# Reshaping a minibinder for MliC

Our target was MliC, the membrane-bound lysozyme inhibitor of c-type lysozyme, from Bacteroidota.

Target sequence: MKTKLIFTSACLLLMSAMSYAQSVGGKKDKHGCLTSAGYTFSILKNDCVRLFEEKIKLDEVKPKKSYTSFAAVIFSDDQKKAEVFLPGLKSSLILARTGTKGKYAWKRGNLTLSDQNGYELKRGNALIYKAK

Starting binder sequence: MSEEEIQRAKENYENFQEIKEMIQEIKESGVVDKEKIEDIKVMLLIQAVFEPEPNPYFLEQMKEPKEMLKEVQ

This is the structural model for those sequences.
Amino acid sequence: MKTKLIFTSACLLLMSAMSYAQSVGGKKDKHGCLTSAGYTFSILKNDCVRLFEEKIKLDEVKPKKSYTSFAAVIFSDDQKKAEVFLPGLKSSLILARTGTKGKYAWKRGNLTLSDQNGYELKRGNALIYKAK
Amino acid sequence: MSEEEIQRAKENYENFQEIKEMIQEIKESGVVDKEKIEDIKVMLLIQAVFEPEPNPYFLEQMKEPKEMLKEVQ
């Protein structure tokens, strides 16, 4: 008769472990990208991507914090658009190409991405990210 | 105060002035330029993201451009 009480308590402990596993499970953004696994939505690819796997990454210049962050860049096939992923922003930014062949830049607002001396991202006149 | 902190404060001030100038241009045009308004919103968002530990002076500087932007929408 008392063995039934012990069995019931074991089931409750198992349910608690399952709840913990669910809370550690995936979190998704509005595009269905699994953010807990490092996925974010790319407008140009129309798909979820992991930014640390992207080939174009820029390191933060003079970080205010004790750790360094990175920005990522994805170009359109025709290179007329650059999609820039900034730390702290939930959505990427599309920059439009300006200039002439060999001197292209991609701009939006006061952001400028250039590739004259490796990839550089400026805000106004300030260099904020630079490729290794 | 370090040279880097002084330079960053100067850059923040200049960015806020540029934002206010862009809003004033929209206001003077009399046209609701939705694309330029969206670019200004992005500039303000980036301004906030690049100042993760804002002082009261920076926070005060954010107020005017935000209010001016409402007036042209």

Every structure here, and every effect on binding, was predicted by computer rather than measured.

## Glutamate 18 to glutamine and isoleucine 46 to leucine

We began with a candidate that swapped binder glutamate 18 to glutamine and isoleucine 46 to leucine, and the modelled interface improved. In helix 1, position 18 only grazed target Asn110, before and after. In helix 2, Ile46 had rested on target Leu86 and Leu111, with a backbone hydrogen bond to Arg123, whereas Leu46 lay against Leu111 and Arg123. Binder Glu11 and Asn12 also lost contacts, so the gain had no obvious explanation, and neither swap could take the credit alone. This candidate became the template, the best design so far and the basis for further swaps.

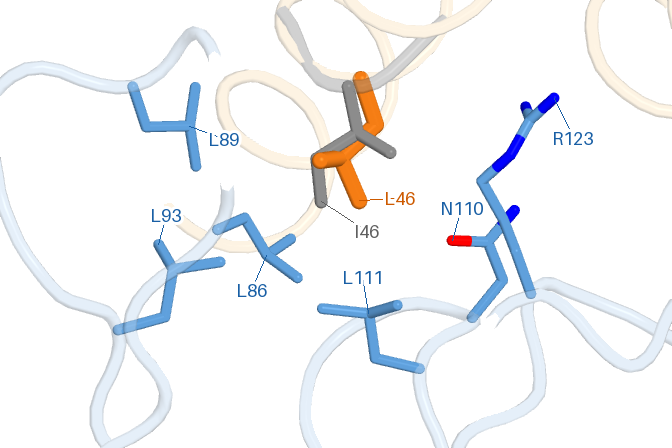
Isoleucine 46 to leucine, with the old side chain gray, the new one orange, and target residues including Leu86, Leu111 and Arg123 blue. Each close-up shows one of several predicted models, with close polar atoms joined by dashes; some don't hold up in repeat predictions, and the text doesn't count them.

## Proline 65 to alanine

Changing proline 65 to alanine, in the binder's third helix, was predicted to boost binding. Neither residue made lasting contact with MliC, and binder Pro52 lost its packing on target Lys65. Alanine suits a helix better than proline does, so perhaps the benefit lay in the binder's own fold. Ala65 joined the template.

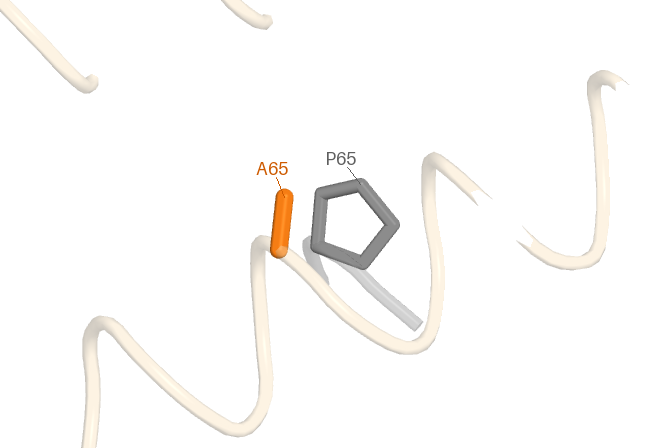
Proline 65 to alanine, with no target residue near enough to draw.

## Valine 49 to tyrosine and phenylalanine 50 to aspartate

With valine 49 to tyrosine and phenylalanine 50 to aspartate, both in helix 2, computed binding went down. Position 49 shifted from target Gly88 and Leu89 to Pro87 and Gly88. Binder Phe50 had covered target Arg123, Ile128 and Tyr129, while aspartate kept only Arg123, adding a salt bridge. That may have been poor payment for the lost nonpolar surface, though the tyrosine could also have been responsible. We kept neither swap.

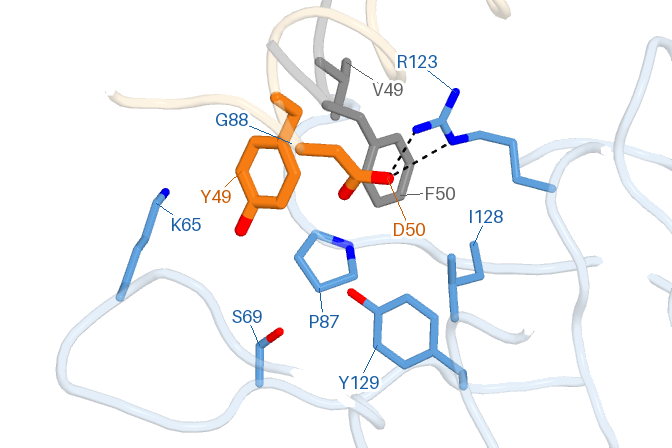
Valine 49 to tyrosine and phenylalanine 50 to aspartate, near target Pro87, Gly88, Arg123, Ile128 and Tyr129.

## Glutamine 18 to arginine

Glutamine 18 to arginine was predicted to be tolerated, with little change either way. The glutamine had only brushed target Asn110, and the arginine found no regular partner, suggesting a peripheral position. The salt bridge from binder Asp39 to target Arg108 disappeared without evident cost. The template kept Gln18.

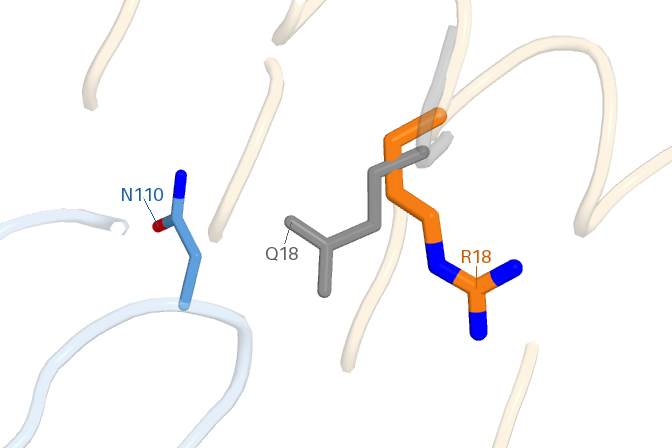
Glutamine 18 to arginine, beside target Asn110.

## Glutamate 11 to tyrosine

Next came glutamate 11 to tyrosine, in helix 1, a swap expected to help binding. Where glutamate had hardly reached target Ala126, tyrosine lay against both Asn125 and Ala126. Its broad ring probably gave this target loop and the adjoining strand more surface to rest on. Binder Glu14 also gained a hydrogen bond to target Asn125, and binder Leu46 picked up target Leu89. We carried Tyr11 forward in the template.

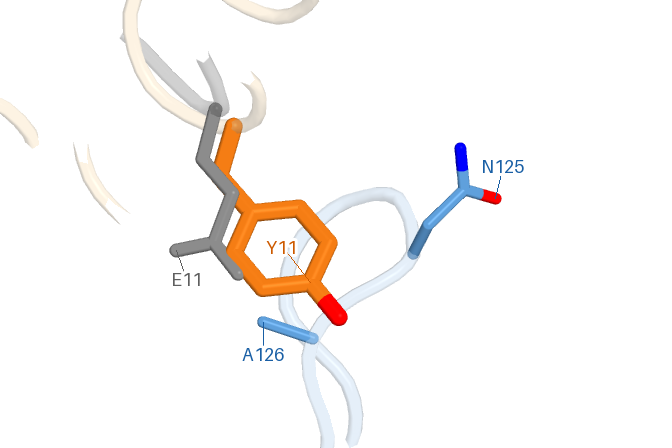
Glutamate 11 to tyrosine, beside target Asn125 and Ala126.

## Glutamine 18 to leucine and aspartate 39 to glutamate

When glutamine 18 to leucine was paired with aspartate 39 to glutamate, the modelled interface deteriorated sharply. Binder Leu18 had no persistent contact. In helix 2, Glu39 retained aspartate's salt bridge to target Arg108 and its packing on Gly109, even adding a hydrogen bond to that glycine's backbone.

Farther away, despite some new contacts, binder Tyr11 and Glu14 both let go of target Asn125, and binder Met43 left target Asn110. The longer acid may have nudged the binder out of position, but this candidate could not separate the two swaps. Both were dropped.

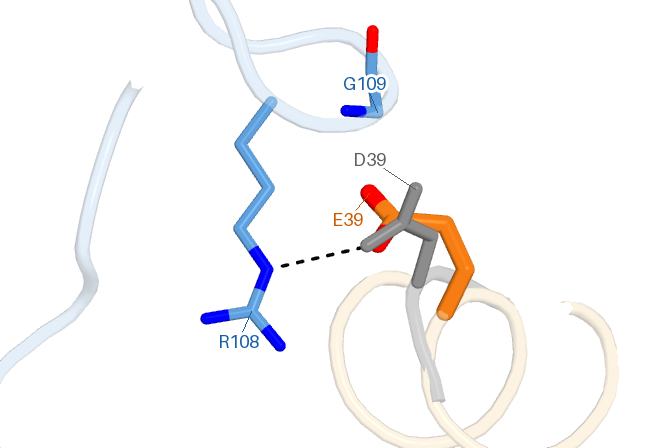
Aspartate 39 to glutamate, shown with target Arg108 and Gly109.

## Leucine 45 to glutamate

Leucine 45 to glutamate, in helix 2, was predicted to be very damaging. Both side chains leaned on target Leu89, so the contact survived, but its chemistry changed. A carboxylate pressed against leucine gives up water and gets no polar partner in return, which likely explained the penalty. Binder Tyr11 also moved from target Asn125 to Arg123, and binder Glu14 lost its hydrogen bond. Leu45 stayed.

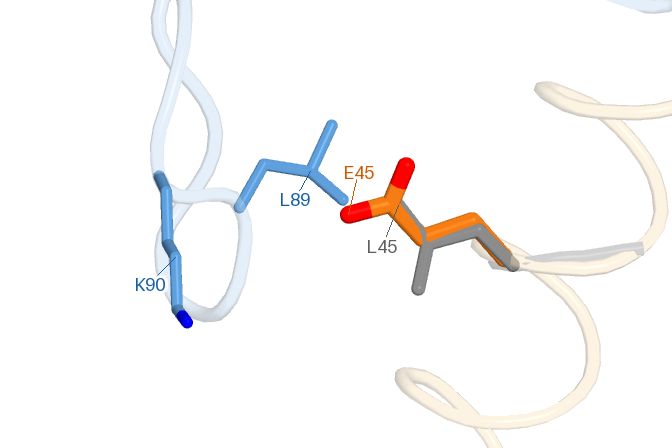
Leucine 45 to glutamate, near target Leu89 and Lys90.

## Valine 42 to alanine

Computed binding fell steeply when we trimmed valine 42 to alanine. From helix 2, the valine had sat against Leu93 on a target strand, which alanine could scarcely reach. The missing methyl groups presumably left a gap in the nonpolar packing. The bond from binder Glu14 to target Asn125 went too, and the template was unchanged.

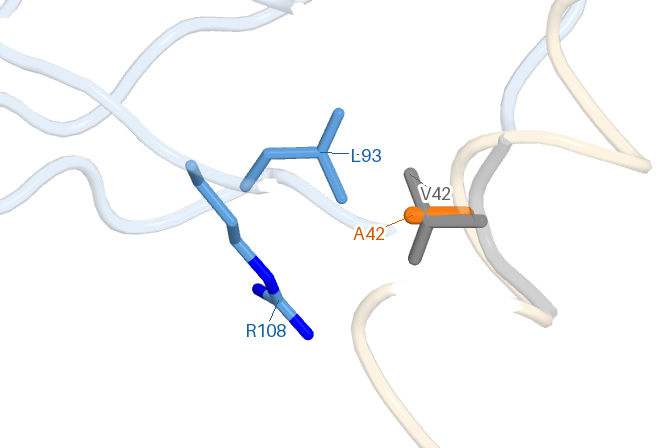
Valine 42 to alanine, near target Leu93 and Arg108.

## Tyrosine 11 to histidine

Swapping tyrosine 11 to histidine was predicted to diminish binding. The smaller ring still met target Ala126 and formed a hydrogen bond to the backbone of Arg123, but it no longer covered Asn125. Binder Glu14 lost that asparagine as well. The new bond apparently did not make up for these losses, and we kept tyrosine.

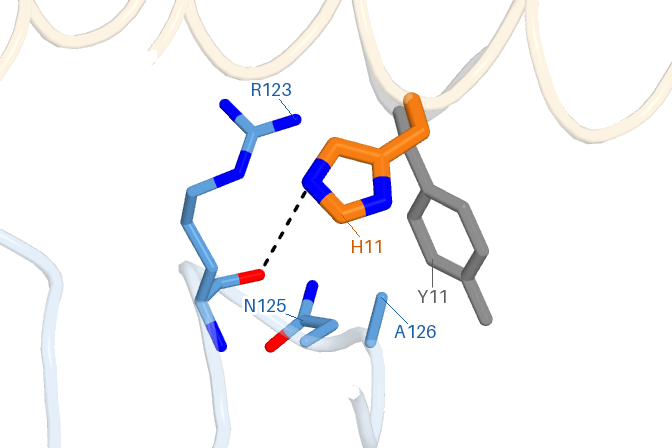
Tyrosine 11 to histidine, among target Arg123, Asn125 and Ala126.

## Valine 42 to lysine

Valine 42 to lysine was expected to hurt binding severely. The candidate had no reliable placement on MliC, so there were no new contacts to interpret. Plausibly, a long, positive side chain was a poor fit where valine had met target Leu93, especially with target Arg108 nearby. We set it aside.

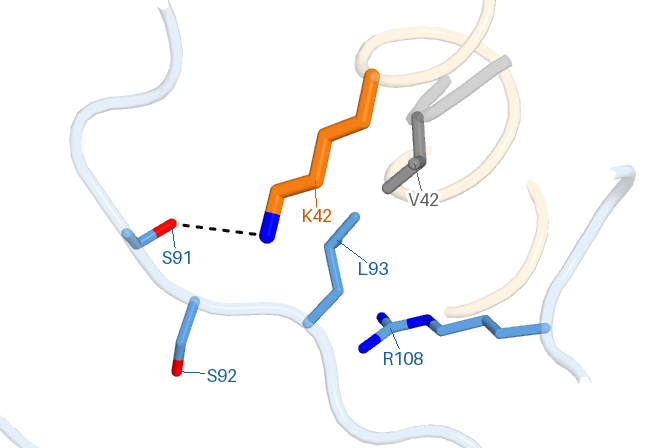
Valine 42 to lysine, with target Ser91, Ser92, Leu93 and Arg108.

## Tyrosine 11 to arginine

For tyrosine 11 to arginine, computed binding went down. Arginine held on to target Ala126 but not Asn125, suggesting that length was no substitute for tyrosine's ring. Binder Val42 gained contact with target Arg108, while binder Glu14, Leu46 and Val49 parted from target Asn125, Leu89 and Gly88, respectively. Tyr11 remained in the template.

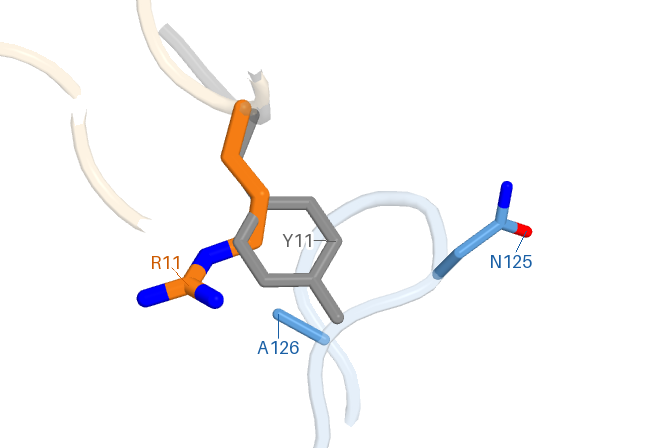
Tyrosine 11 to arginine, next to target Asn125 and Ala126.

## Aspartate 39 to glutamate

On its own, aspartate 39 to glutamate was predicted to diminish binding greatly. The glutamate still touched target Gly109, but this time the salt bridge to Arg108 was gone. Binder Tyr11 and Glu14 again left target Asn125.

Think back to the earlier candidates. The bridge had vanished harmlessly with Arg18, and survived in the unfavorable pairing of Leu18 and Glu39, so it could hardly be the whole story. More likely, the extra methylene disturbed how the binder sat. We retained Asp39.

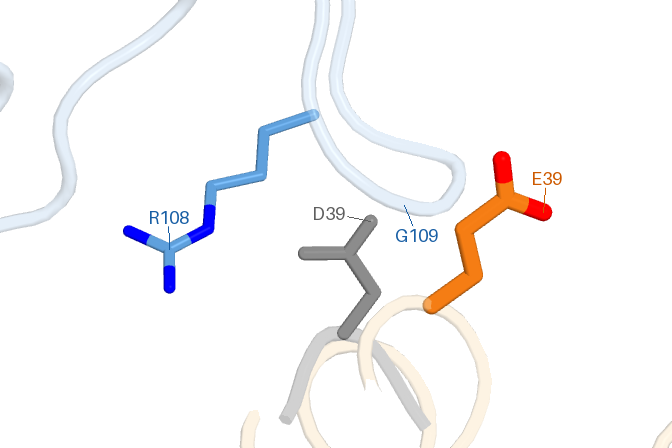
Aspartate 39 to glutamate as a single swap, beside target Arg108 and Gly109.

## Phenylalanine 50 to tyrosine

Phenylalanine 50 to tyrosine left the modelled interface about as good as before. The ring still lay on target Arg123 and Ile128, although it lost Tyr129, and binder Val49 came away from target Gly88. An aromatic face seemed to serve here with or without a hydroxyl. With nothing gained, the template kept Phe50.

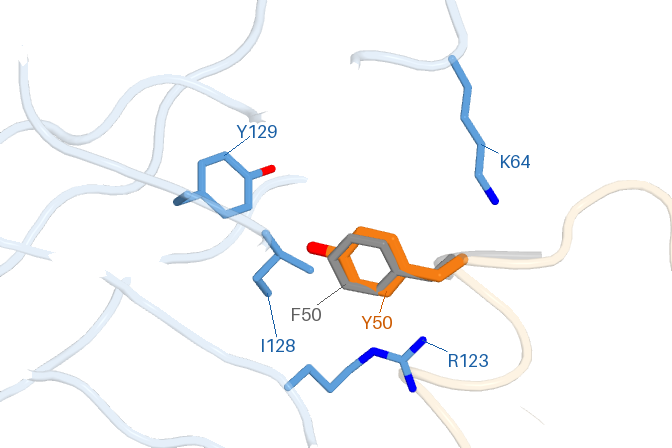
Phenylalanine 50 to tyrosine, with target Lys64, Arg123, Ile128 and Tyr129.

## Arginine 8 to glutamate and glutamate 14 to lysine

Two charge reversals in helix 1, arginine 8 to glutamate and glutamate 14 to lysine, were together predicted to be highly damaging. Binder Glu8 replaced a like-charge encounter with target Lys64 by a salt bridge. Binder Lys14, however, gave up glutamate's hydrogen bond to target Asn125 and found no replacement. Binder Tyr11 left Asn125 too, and binder Leu46 and Val49 lost packing. Those losses may have outweighed the better charge pairing, but neither swap was tested alone, and neither was kept.

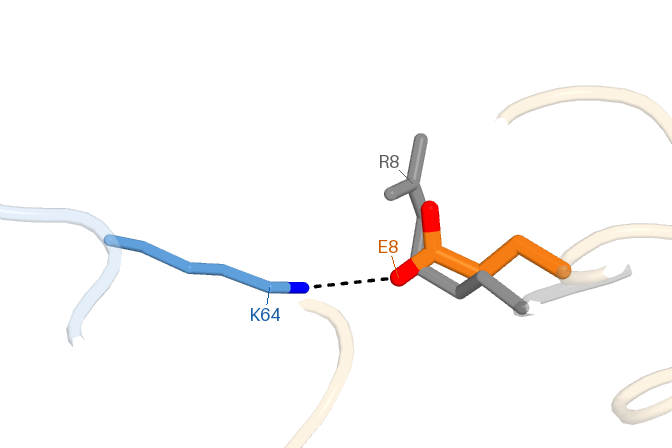
Arginine 8 to glutamate, opposite target Lys64.

## Tyrosine 11 to glutamine

The swap of tyrosine 11 to glutamine was expected to hurt binding. Glutamine merely skimmed target Arg123 through Ala126, and binder Glu14, Leu46 and Val49 lost the same contacts as with arginine. Like glutamate, histidine and arginine, it seemed unable to match tyrosine's fit across target Asn125 and Ala126. The template stood.

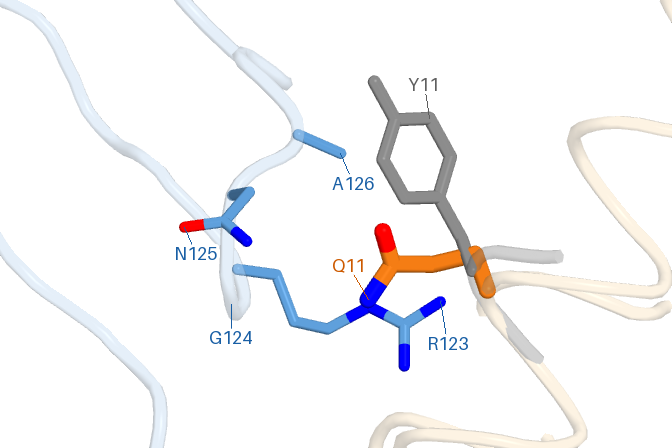
Tyrosine 11 to glutamine, alongside target Arg123, Gly124, Asn125 and Ala126.

## Valine 42 to aspartate

With valine 42 to aspartate, the modelled interface deteriorated badly. The aspartate abandoned target Leu93 for a salt bridge with Arg108, while binder Asp39 lost its own bridge to that arginine. In effect, the candidate appeared to relocate a charge pair at the price of a hydrophobic contact. We kept valine.

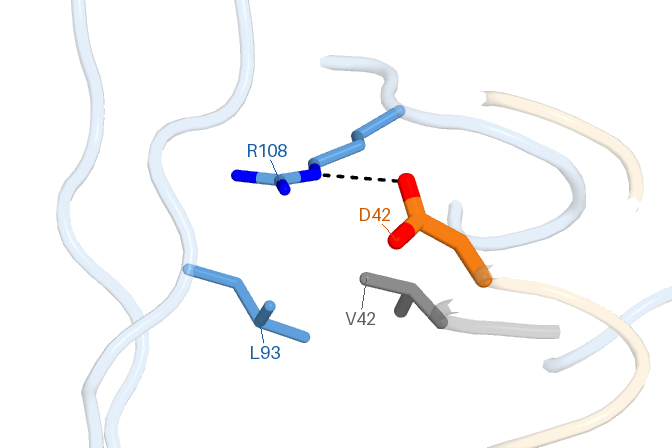
Valine 42 to aspartate, near target Leu93 and Arg108.

## Valine 42 to proline

Changing valine 42 to proline sent computed binding far down. Proline did still rest on target Leu93, and binder Glu38 gained a backbone hydrogen bond to target Arg108. But binder Asp39 left target Gly109, and binder Glu14 left target Asn125. Proline lacks the backbone hydrogen that a helix relies on, so it may have distorted helix 2. It was not carried forward.

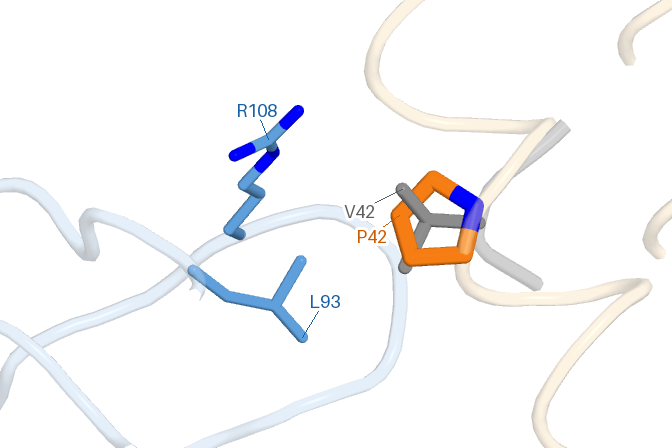
Valine 42 to proline, shown with target Leu93 and Arg108.

## Leucine 45 to phenylalanine and leucine 46 to glutamate

Combining leucine 45 to phenylalanine with leucine 46 to glutamate was predicted to be severely damaging, and no dependable bound arrangement emerged. In the template, binder Leu45 had met target Leu89, while binder Leu46 nestled among target Leu86, Leu89, Leu111 and Arg123. Burying a charge among those leucines was a likely problem, although the bulkier phenylalanine could have contributed. Both swaps were discarded.

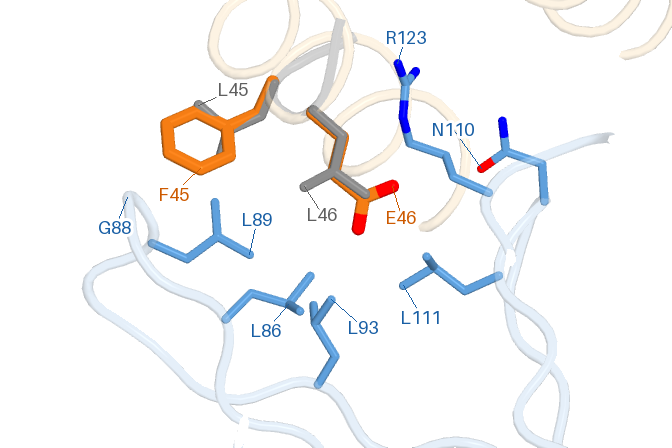
Leucine 45 to phenylalanine and leucine 46 to glutamate, laid onto the template's pose near target Leu86, Leu89, Leu111 and Arg123.

## The final design and what MliC wants

The best design overall combined glutamate 11 to tyrosine, glutamate 18 to glutamine, isoleucine 46 to leucine and proline 65 to alanine. Its modelled interface was confidently placed and far better than the starting one.

Final binder sequence: MSEEEIQRAKYNYENFQQIKEMIQEIKESGVVDKEKIEDIKVMLLLQAVFEPEPNPYFLEQMKEAKEMLKEVQ

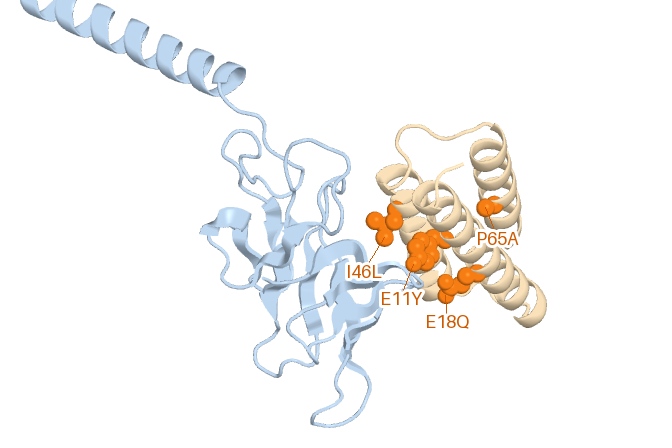
The whole final complex, with the target pale blue, the binder pale orange and the side chains changed from the start as orange spheres.

So what did the predictions favor? Above all, a nonpolar face on binder helix 2: valine at 42 against target Leu93, leucine at 45 against Leu89, and leucine at 46 among Leu86, Leu89, Leu111 and Arg123. At binder position 50, either phenylalanine or tyrosine could cover target Arg123 and Ile128. Binder Met43, Gln47 and Val49 added contacts, though none was varied alone.

At the edges, the predictions favored the short aspartate at binder position 39, by target Arg108 and Gly109, and tyrosine at 11, across target Asn125 and Ala126, with binder Glu14 bonding to the same asparagine. Away from the interface, alanine was preferred to proline at binder position 65.

They argued against putting charge on the nonpolar face, shrinking Val42 or replacing it with proline, and lengthening Asp39. No candidate that gained a salt bridge while giving up packing was predicted to bind better.